# An antibody Fv against a Saprospiraceae T9SS sorting-domain protein

## The starting interface

The starting design was an antibody Fv modelled against a T9SS type A sorting domain-containing protein from a Saprospiraceae bacterium.

Target: MISFNSHQNFIKIEIFPNPAKENFVINVLDYNAEKMHLELFNLTGKRILIQRLFEGSNGIELGSVSSGVFVVKIFEQGRLVKSEKLIRL

Starting design: VH: EVQLQQSGPELVKPGASVKISCKASGYTFAVNFMNWVKQSHGKSLEWIGDISTMPDYASYNQKFKARATLTVDKSSSTAYMELRSLTSEDSAVYYCVKDQTYSIDGGISVVWGTGTTVTVSS VL: DIVMTQSPASLAVSLGQRATISCRASKSVYEFDINFLHWYQQKPGQPPKLLIYLASKLQSGVPVRFSGSGSGTDFTLNIHPVEEEDVATYYCQHHLFDHSTFGSGTKLEIK

A model of the two together, with the target as the first chain:
Amino acid sequence: MISFNSHQNFIKIEIFPNPAKENFVINVLDYNAEKMHLELFNLTGKRILIQRLFEGSNGIELGSVSSGVFVVKIFEQGRLVKSEKLIRL
Amino acid sequence: EVQLQQSGPELVKPGASVKISCKASGYTFAVNFMNWVKQSHGKSLEWIGDISTMPDYASYNQKFKARATLTVDKSSSTAYMELRSLTSEDSAVYYCVKDQTYSIDGGISVVWGTGTTVTVSS
Amino acid sequence: DIVMTQSPASLAVSLGQRATISCRASKSVYEFDINFLHWYQQKPGQPPKLLIYLASKLQSGVPVRFSGSGSGTDFTLNIHPVEEEDVATYYCQHHLFDHSTFGSGTKLEIK
């Protein structure tokens, strides 16, 4: 079975807590992660913040973000690798 | 209100090291980036590097990479910049700068520290 | 590395006139459909103060007589009308993640 990119390029990403209050964590597991960033979108599809991510636990500050429902999109070198709903209290 | 209070002025000899502190208040220190900027006489600004407070990871301007070390102490909400092998060209004001996210609609969260003057004199 | 070139190095204008400051990047700062270019004001003895972020967005608390424009490599800060408190040095900055570069500054004086 050929899996030359599947297990070495799979990035395990955990996003918690959800719901979140003043901050949340994006935990990037798998050591081959390269140049990653997150983008946070509101329900109208408007991008409201961008932040660089590293391997390990990344803290994301939501101090300026109002309560509501958002979409977290995580990219590796411009490719979308995870999309998840986030509830901000 | 976010505030960044830096340590006081330093007078040092060539070849010595300096370690500047930057104490943060008014926000959750453990979830942002702290940048360091040098301002030389004649007003030029140079980025030294930044450090993420979560995770603890530092990036450096190549010009400073061999001589600078950025650290954080989360328990005291304090960031540090150490600069080694000082020369007279290192005489400058050094700033810490909180820069965490790019907000498209709410403004950018950027706060500058009070500045630390370093004078390198033989 | 991106080099930020500002012009002019100094500028003297009469009160009420327009001041125009230029910043040119050696490489495009447009990424993710955003121009990662900021403008700062610095008065003597003070740290820089953010005026304009992401090329054209006015920072909270900054008067509307400041405006920014441009895209890609060529950017402009405008001050109109110029007031006495605008005497300062102005810097452009490119900053995205671990890349940060400042322009050399433009000193604004009142005639």
């Amino acid at each position: 079975m050929i899996s030359f990119n599947s297990h070495q390029n799979f990035i395990k990403i955990e996003i918690f807590p959800n719901p979140a209050k003043e901050n949340f964590v994006i935990n990037v597991l798998d050591y081959n992660a390269e140049k990653m960033h997150l983008e946070l979108f509101n329900l109208t599809g408007k991008r409201i913040l961008i932040q660089r991510l590293f391997e390990g636990s990344n803290g994301i500050e939501l101090g300026s973000v109002s309560s509501g429902v958002f979409v977290v999109k995580i990219f590796e070198q411009g490719r979308l690798v995870k999309s998840e709903k986030l509830i901000r209290l | 209100e976010v505030q960044l209070q830096q340590s006081g002025p330093e007078l040092v000899k060539p070849g010595a090291s300096v370690k500047i502190s930057c104490k943060a208040s008014g926000y959750t220190f453990a979830v942002n980036f702290m940048n360091w900027v040098k301002q030389s006489h004649g007003k030029s600004l140079e980025w030294i590097g930044d450090i993420s407070t979560m995770p603890d990871y530092a990036s450096y301007n190549q010009k400073f990479k061999a001589r600078a070390t950025l650290t954080v102490d989360k328990s005291s909400s304090t960031a540090y910049m150490e600069l080694r092998s000082l020369t007279s060209e290192d005489s400058a004001v050094y700033y810490c700068v909180k820069d965490q996210t790019y907000s498209i609609d709410g403004g950018i969260s950027v706060v500058w520290g009070t500045g630390t003057t370093v004078t390198v004199s033989s | 590395d991106i080099v930020m070139t500002q012009s002019p190095a100094s500028l003297a204008v009469s009160l009420g006139q327009r001041a125009t400051i230029s910043c040119r990047a050696s490489k495009s700062v447009y990424e993710f459909d955003i121009n990662f270019l900021h403008w700062y004001q610095q008065k003597p003895g003070q740290p820089p103060k953010l005026l304009i972020y992401l090329a054209s967005k006015l920072q909270s608390g900054v008067p509307v007589r400041f405006s920014g424009s441009g895209s890609g490599t060529d950017f402009t800060l405008n001050i109109h009308p110029v007031e006495e408190e605008d005497v300062a040095t102005y810097y452009c900055q490119h900053h995205l993640f671990d890349h940060s570069t400042f322009g050399s500054g433009t000193k604004l004086e009142i005639k």

Numbering is sequential along each chain. Binder residues are marked VH or VL, and unmarked residues belong to the target.

CDR-H3 ran along the target strand containing I48 and I50, making backbone hydrogen bonds, while CDR-H2 bonded to the backbone of G59. CDR-H1 reached N23 and F54, and the VL loops covered H37, R47 and I50. Salt bridges engaged K46, R52 and E61.

All structures and binding changes described here were predicted computationally, not observed. Each variant was built on, and compared with, the best design so far, called the reference.

## Charged contacts of CDR-H3

The first variant, VH K98R/D105K, altered the residues that formed salt bridges with E61 and K46, respectively. Predicted affinity fell sharply, and no reliable binding mode emerged. Placing lysine beside K46 might cause repulsion, but the mutations were not separated here.

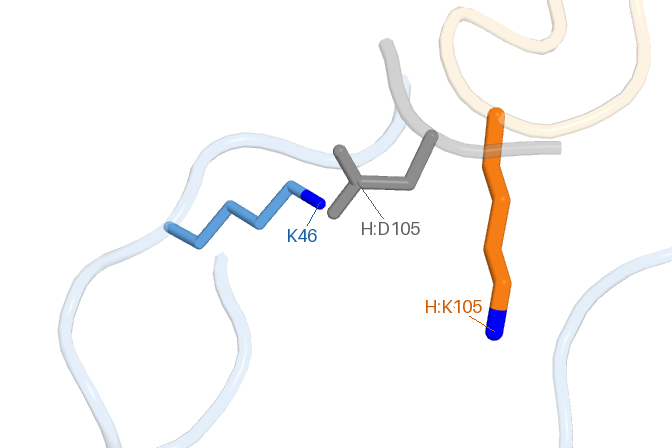
VH D105K near target K46, with the old side chain gray, the new one orange and the target blue. Each close-up shows one of several predicted models, with close polar atoms joined by dashes; the text goes by what most predictions agree on, which may be fewer bonds.

VH T28I/S52P/D105I replaced residues that grazed E22 and N23 (CDR-H1), brushed F54 (CDR-H2) and paired with K46 (CDR-H3). It underperformed badly in silico. Its placement was too uncertain for contacts to explain why.

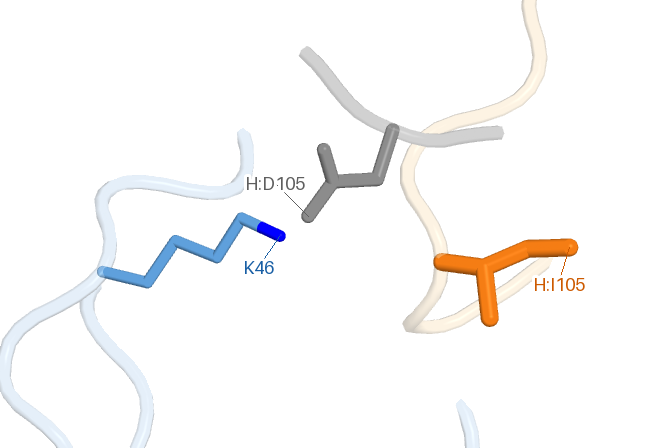
VH D105I near target K46, with the variant overlaid on the earlier design's pose.

VH K98R alone kept the positive charge that faced E61. Predicted affinity dropped steeply, again without a dependable pose. This mutation could therefore account for the first result by itself, perhaps because the broader arginine did not fit at the base of CDR-H3.

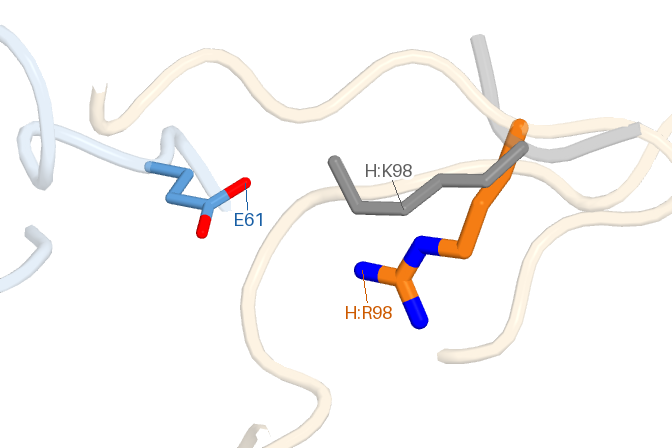
VH K98R near target E61, with the variant overlaid on the earlier design's pose.

## CDR-H1 and the strand contacts

VH V31F enlarged a CDR-H1 residue that rested against N23, G59 and E61. The variant outperformed the starting design in silico and became the reference. The ring retained N23 and G59 and reached I60 in place of E61, which now hydrogen-bonded to VH N32. Although packing on V25 and R47 diminished elsewhere, the larger side chain probably covered this strand surface better.

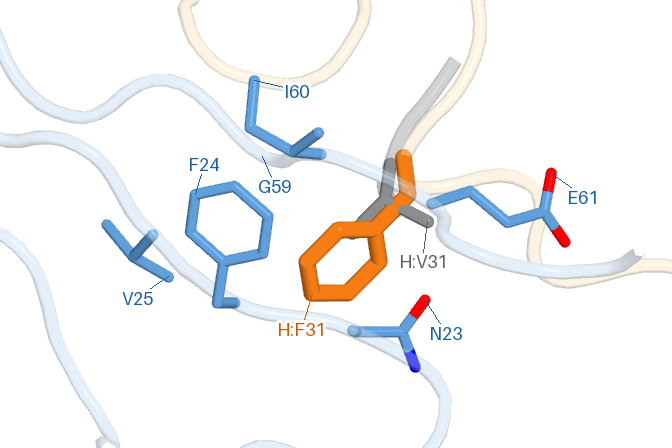
VH V31F among target N23, V25, G59, I60 and E61.

VH D105L removed the charge that paired with K46. Predicted affinity was essentially unchanged, and the reference was kept. Leucine settled against I48, suggesting that nonpolar packing could substitute for this salt bridge.

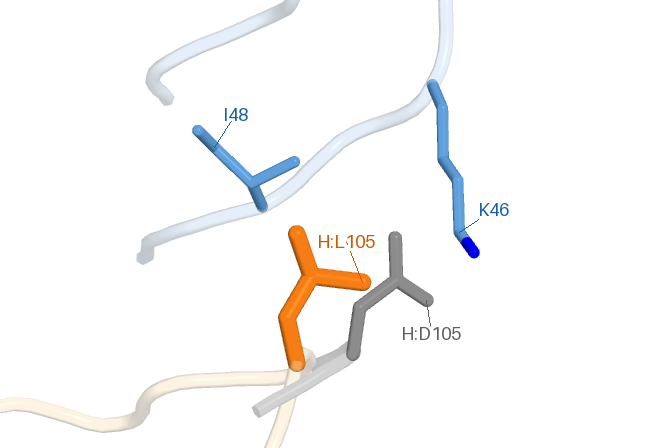
VH D105L beside target K46 and I48.

VH Y102M with VL F97L changed a CDR-H3 tyrosine lying loosely along I48 to I50 and a CDR-L3 ring contacting H37, I50, Q51 and R52. The variant fell far short of the reference in silico. Methionine remained loosely engaged, and leucine kept only R52. The smaller VL side chain seemed unable to span the patch, although its effect was not isolated.

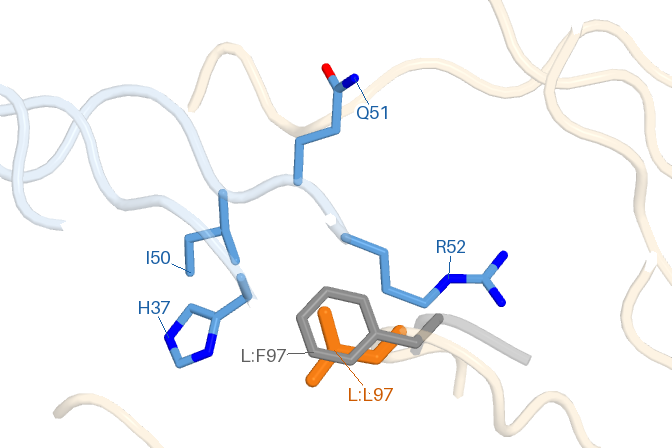
VL F97L with target H37, I50, Q51 and R52.

VH D105Y with VL F97Q replaced the K46 partner and the same CDR-L3 ring. A large fall in predicted affinity followed, with no trustworthy complex. Polar glutamine may have covered I50 poorly, but tyrosine could also have contributed.

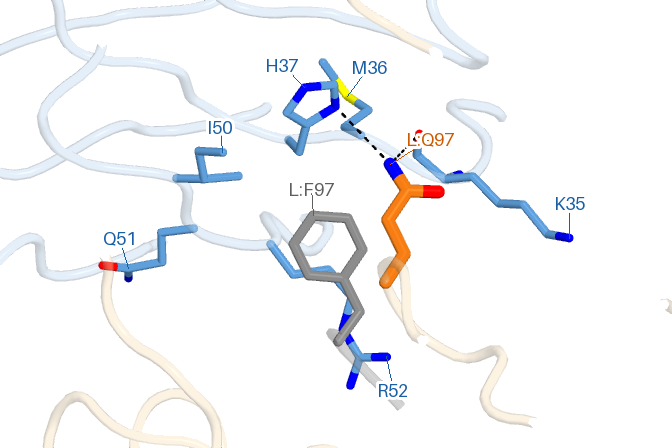
VL F97Q near target H37, I50, Q51 and R52.

VH N32R/P55L changed the hydrogen-bond partner of E61 and a CDR-H2 proline lying against F54 and N58. It underperformed by a wide margin in silico. Arginine formed a salt bridge with E61 and leucine shifted toward G56 and S57, but VH M54 lost its backbone bond to G59. Removing proline may have loosened the loop.

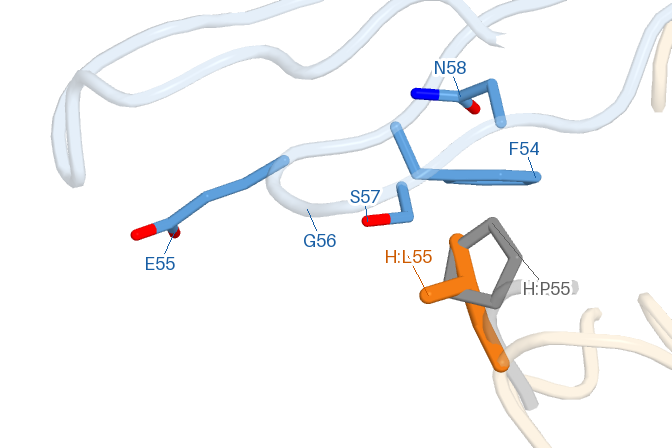
VH P55L along target F54 to N58.

VH F33W/S103H enlarged a CDR-H1 ring touching Q51, R52 and F54 and a CDR-H3 serine that only skimmed I48 and S64. Predicted affinity rose, and both mutations were carried forward. Tryptophan held R52 and F54, while histidine contacted L49 and L62 and hydrogen-bonded to the E61 backbone. VH Q100 and VH Y102 also gained hydrogen bonds, to E61 and I50. Histidine plausibly filled unused space, though neither mutation was tested alone.

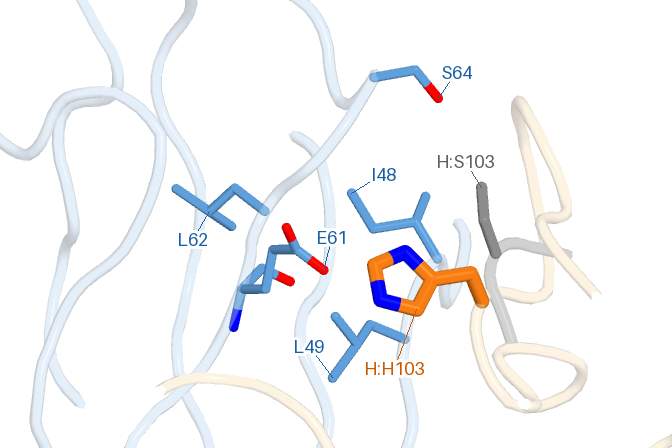
VH S103H with target L49, E61 and L62.

## The VL loops and CDR-H2

VL F32P/I34L altered CDR-L1, where the ring covered H37, E39, R47 and I50 and the isoleucine lay at the edge of R47 and I50. Predicted affinity fell heavily. Proline preserved the backbone bond to R47 but none of the ring's packing, a loss that leucine's new contact with R47 apparently could not offset.

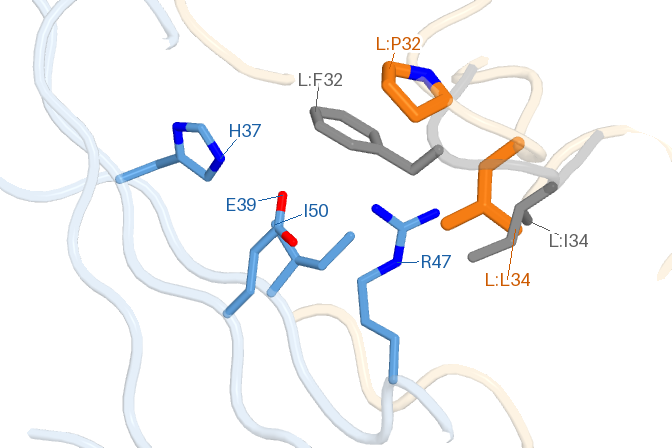
VL F32P/I34L with target H37, E39, R47 and I50.

VH M54Q replaced a methionine that lay along S57, N58 and G59 and made a backbone bond to G59. This single mutation greatly underperformed in silico. Glutamine scarcely reached S57, the backbone bond disappeared, and VH F31 lost N23 and I60. A similarly long but polar side chain appeared unable to anchor the loop.

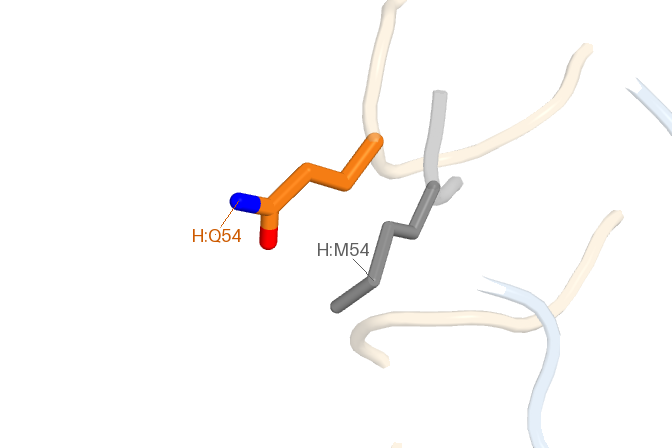
VH M54Q, with the old binder overlaid on the new pose and no target residue near enough to draw.

VH P55A/G107M with VL F97P changed the proline on F54, S57 and N58, a glycine bordering S64, and the ring on H37, I50 and R52. Predicted affinity was much lower. Alanine made only glancing contacts, methionine found no stable partner, and the VL proline touched R52 and F54 but not H37 or I50. The salt bridge from VH D50 to R52 also broke, so several losses probably combined.

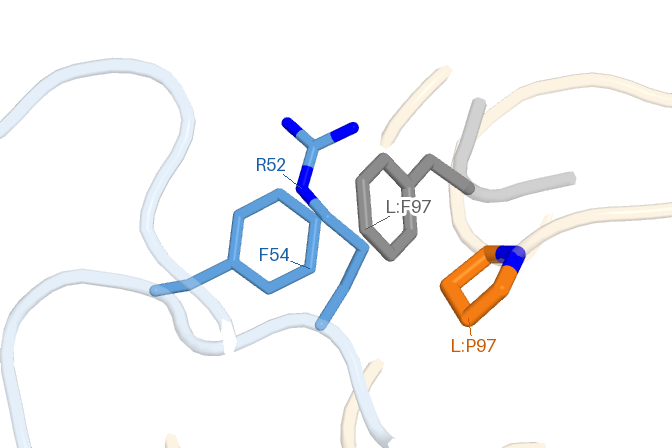
VL F97P near target R52 and F54, with the old binder overlaid on the new pose.

VH N32G/S59V with VL F32L removed side chains hydrogen-bonded to E61 and R52 and shrank the CDR-L1 ring spanning H37, E39, R47 and I50. The variant underperformed severely in silico. Both hydrogen bonds vanished, and leucine retained only H37 packing and the backbone bond to R47. Lost polar and aromatic contacts may both have mattered.

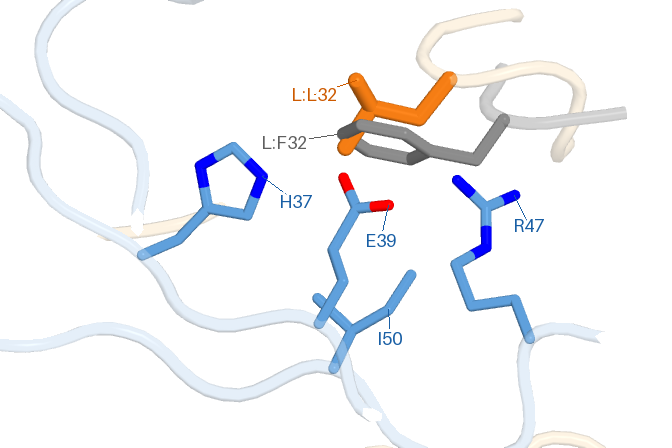
VL F32L with target H37, E39, R47 and I50.

## Around R52, F54 and the flanking strands

VH P55G/Y57F/Y102F changed the CDR-H2 proline and tyrosine on F54, plus the CDR-H3 tyrosine bonded to the I50 backbone. Predicted affinity fell, though less steeply than in the preceding variant. Both phenylalanines kept those contacts, and VH F102 added packing on I50 and Q51. Glycine largely disengaged and the G59 backbone bond was lost, possibly because CDR-H2 became more flexible.

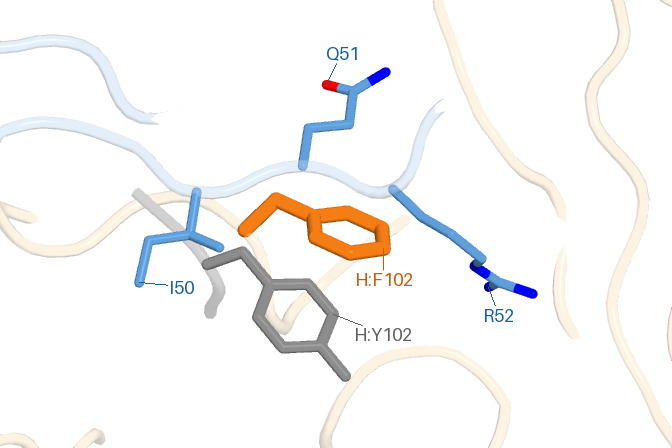
VH Y102F with target I50, Q51 and R52.

VH W33F/Y102N/H103S restored the original residues facing R52 and F54 and facing L49 and L62, and put asparagine at the I50 backbone contact. It greatly underperformed the reference in silico and could not be placed with confidence. Undoing the earlier gain probably contributed, but the effect of asparagine remained unresolved.

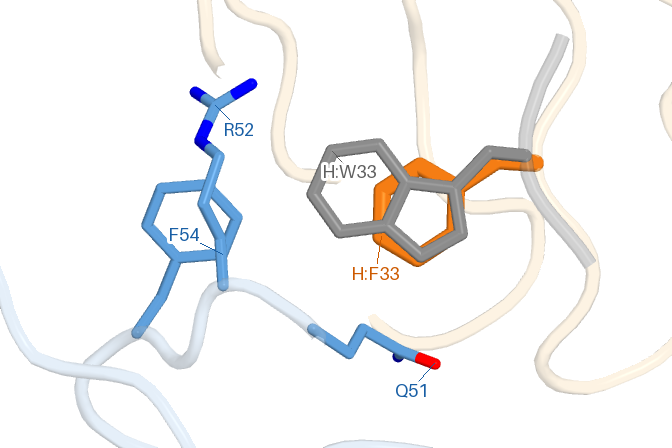
VH W33F near target Q51, R52 and F54, with the variant overlaid on the earlier design's pose.

VH S59D put a negative charge in place of a CDR-H2 serine hydrogen-bonded to R52. Predicted affinity declined sharply. Aspartate formed no salt bridge and hardly touched R52, which also lost contact with VH W33. With VH D50 already serving that arginine, another acid may have disturbed the arrangement.

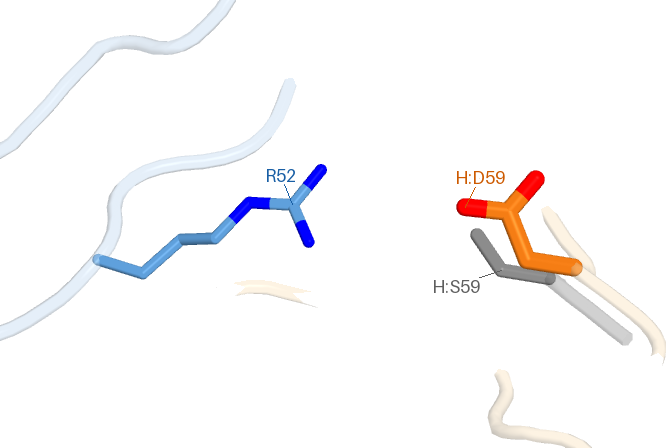
VH S59D near target R52, with the old binder overlaid on the new pose.

VH Y57H/D105L with VL F32Y changed the tyrosine on F54, the aspartate on K46 and I48, and the CDR-L1 ring on H37, E39, R47 and I50. It outperformed the reference in silico and replaced it. Histidine kept F54, and tyrosine kept the VL contacts except H37. Leucine lay against K46 and I48 and added a backbone bond to I48. Extended strand pairing may have helped, but VH D105L alone had been neutral in an earlier background, so no single mutation could be credited.

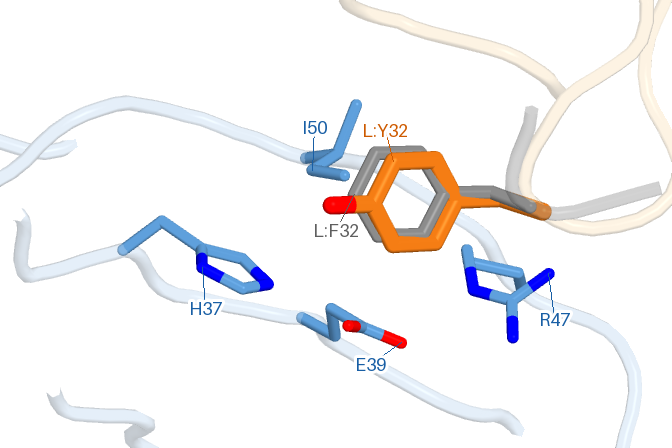
VL F32Y with target H37, E39, R47 and I50.

VH F31G/D50F/M54V removed the ring on N23, V25, G59 and I60, the salt bridge to R52, and the methionine along S57 to G59. Predicted affinity fell far below the reference. Glycine made little contact, phenylalanine turned to F54, and valine kept only S57 and the G59 backbone bond. R52 also lost its bond to VH S59. Reduced packing and lost polar partners probably both contributed.

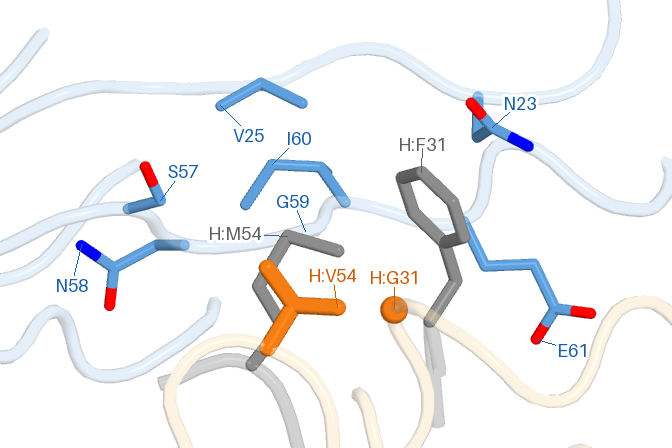
VH F31G/M54V with target N23, V25 and S57 to E61.

## What the target favors

The best design carried VH V31F/F33W/Y57H/S103H/D105L and VL F32Y. It far outperformed the starting design in silico, with a confidently modelled interface.

Final design: VH: EVQLQQSGPELVKPGASVKISCKASGYTFAFNWMNWVKQSHGKSLEWIGDISTMPDHASYNQKFKARATLTVDKSSSTAYMELRSLTSEDSAVYYCVKDQTYHILGGISVVWGTGTTVTVSS VL: DIVMTQSPASLAVSLGQRATISCRASKSVYEYDINFLHWYQQKPGQPPKLLIYLASKLQSGVPVRFSGSGSGTDFTLNIHPVEEEDVATYYCQHHLFDHSTFGSGTKLEIK

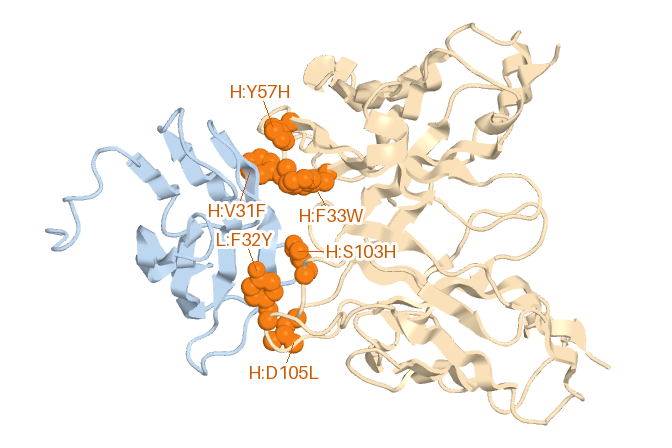
The final complex, with the target pale blue, the binder pale orange and side chains that differ from the start as orange spheres.

The predictions favored backbone pairing with I48, I50 and G59, surrounded by broad side-chain packing. The clearest individual preferences were phenylalanine over valine at VH 31, covering N23, G59 and I60, and methionine over glutamine at VH 54. Evidence from combined mutations supported aromatic rings at VL 32 and VL 97 around I50, proline at VH 55, and VH W33 with VH H103 to reach F54, L49 and L62.

R52 was best served by VH D50 and a neutral VH S59, and E61 by hydrogen bonds from VH N32 and VH Q100. K46 needed no salt bridge, since leucine suited VH 105. The predictions argued against arginine at VH 98, aspartate at VH 59, shrinking the VL rings, and assuming that an added complementary charge would strengthen binding.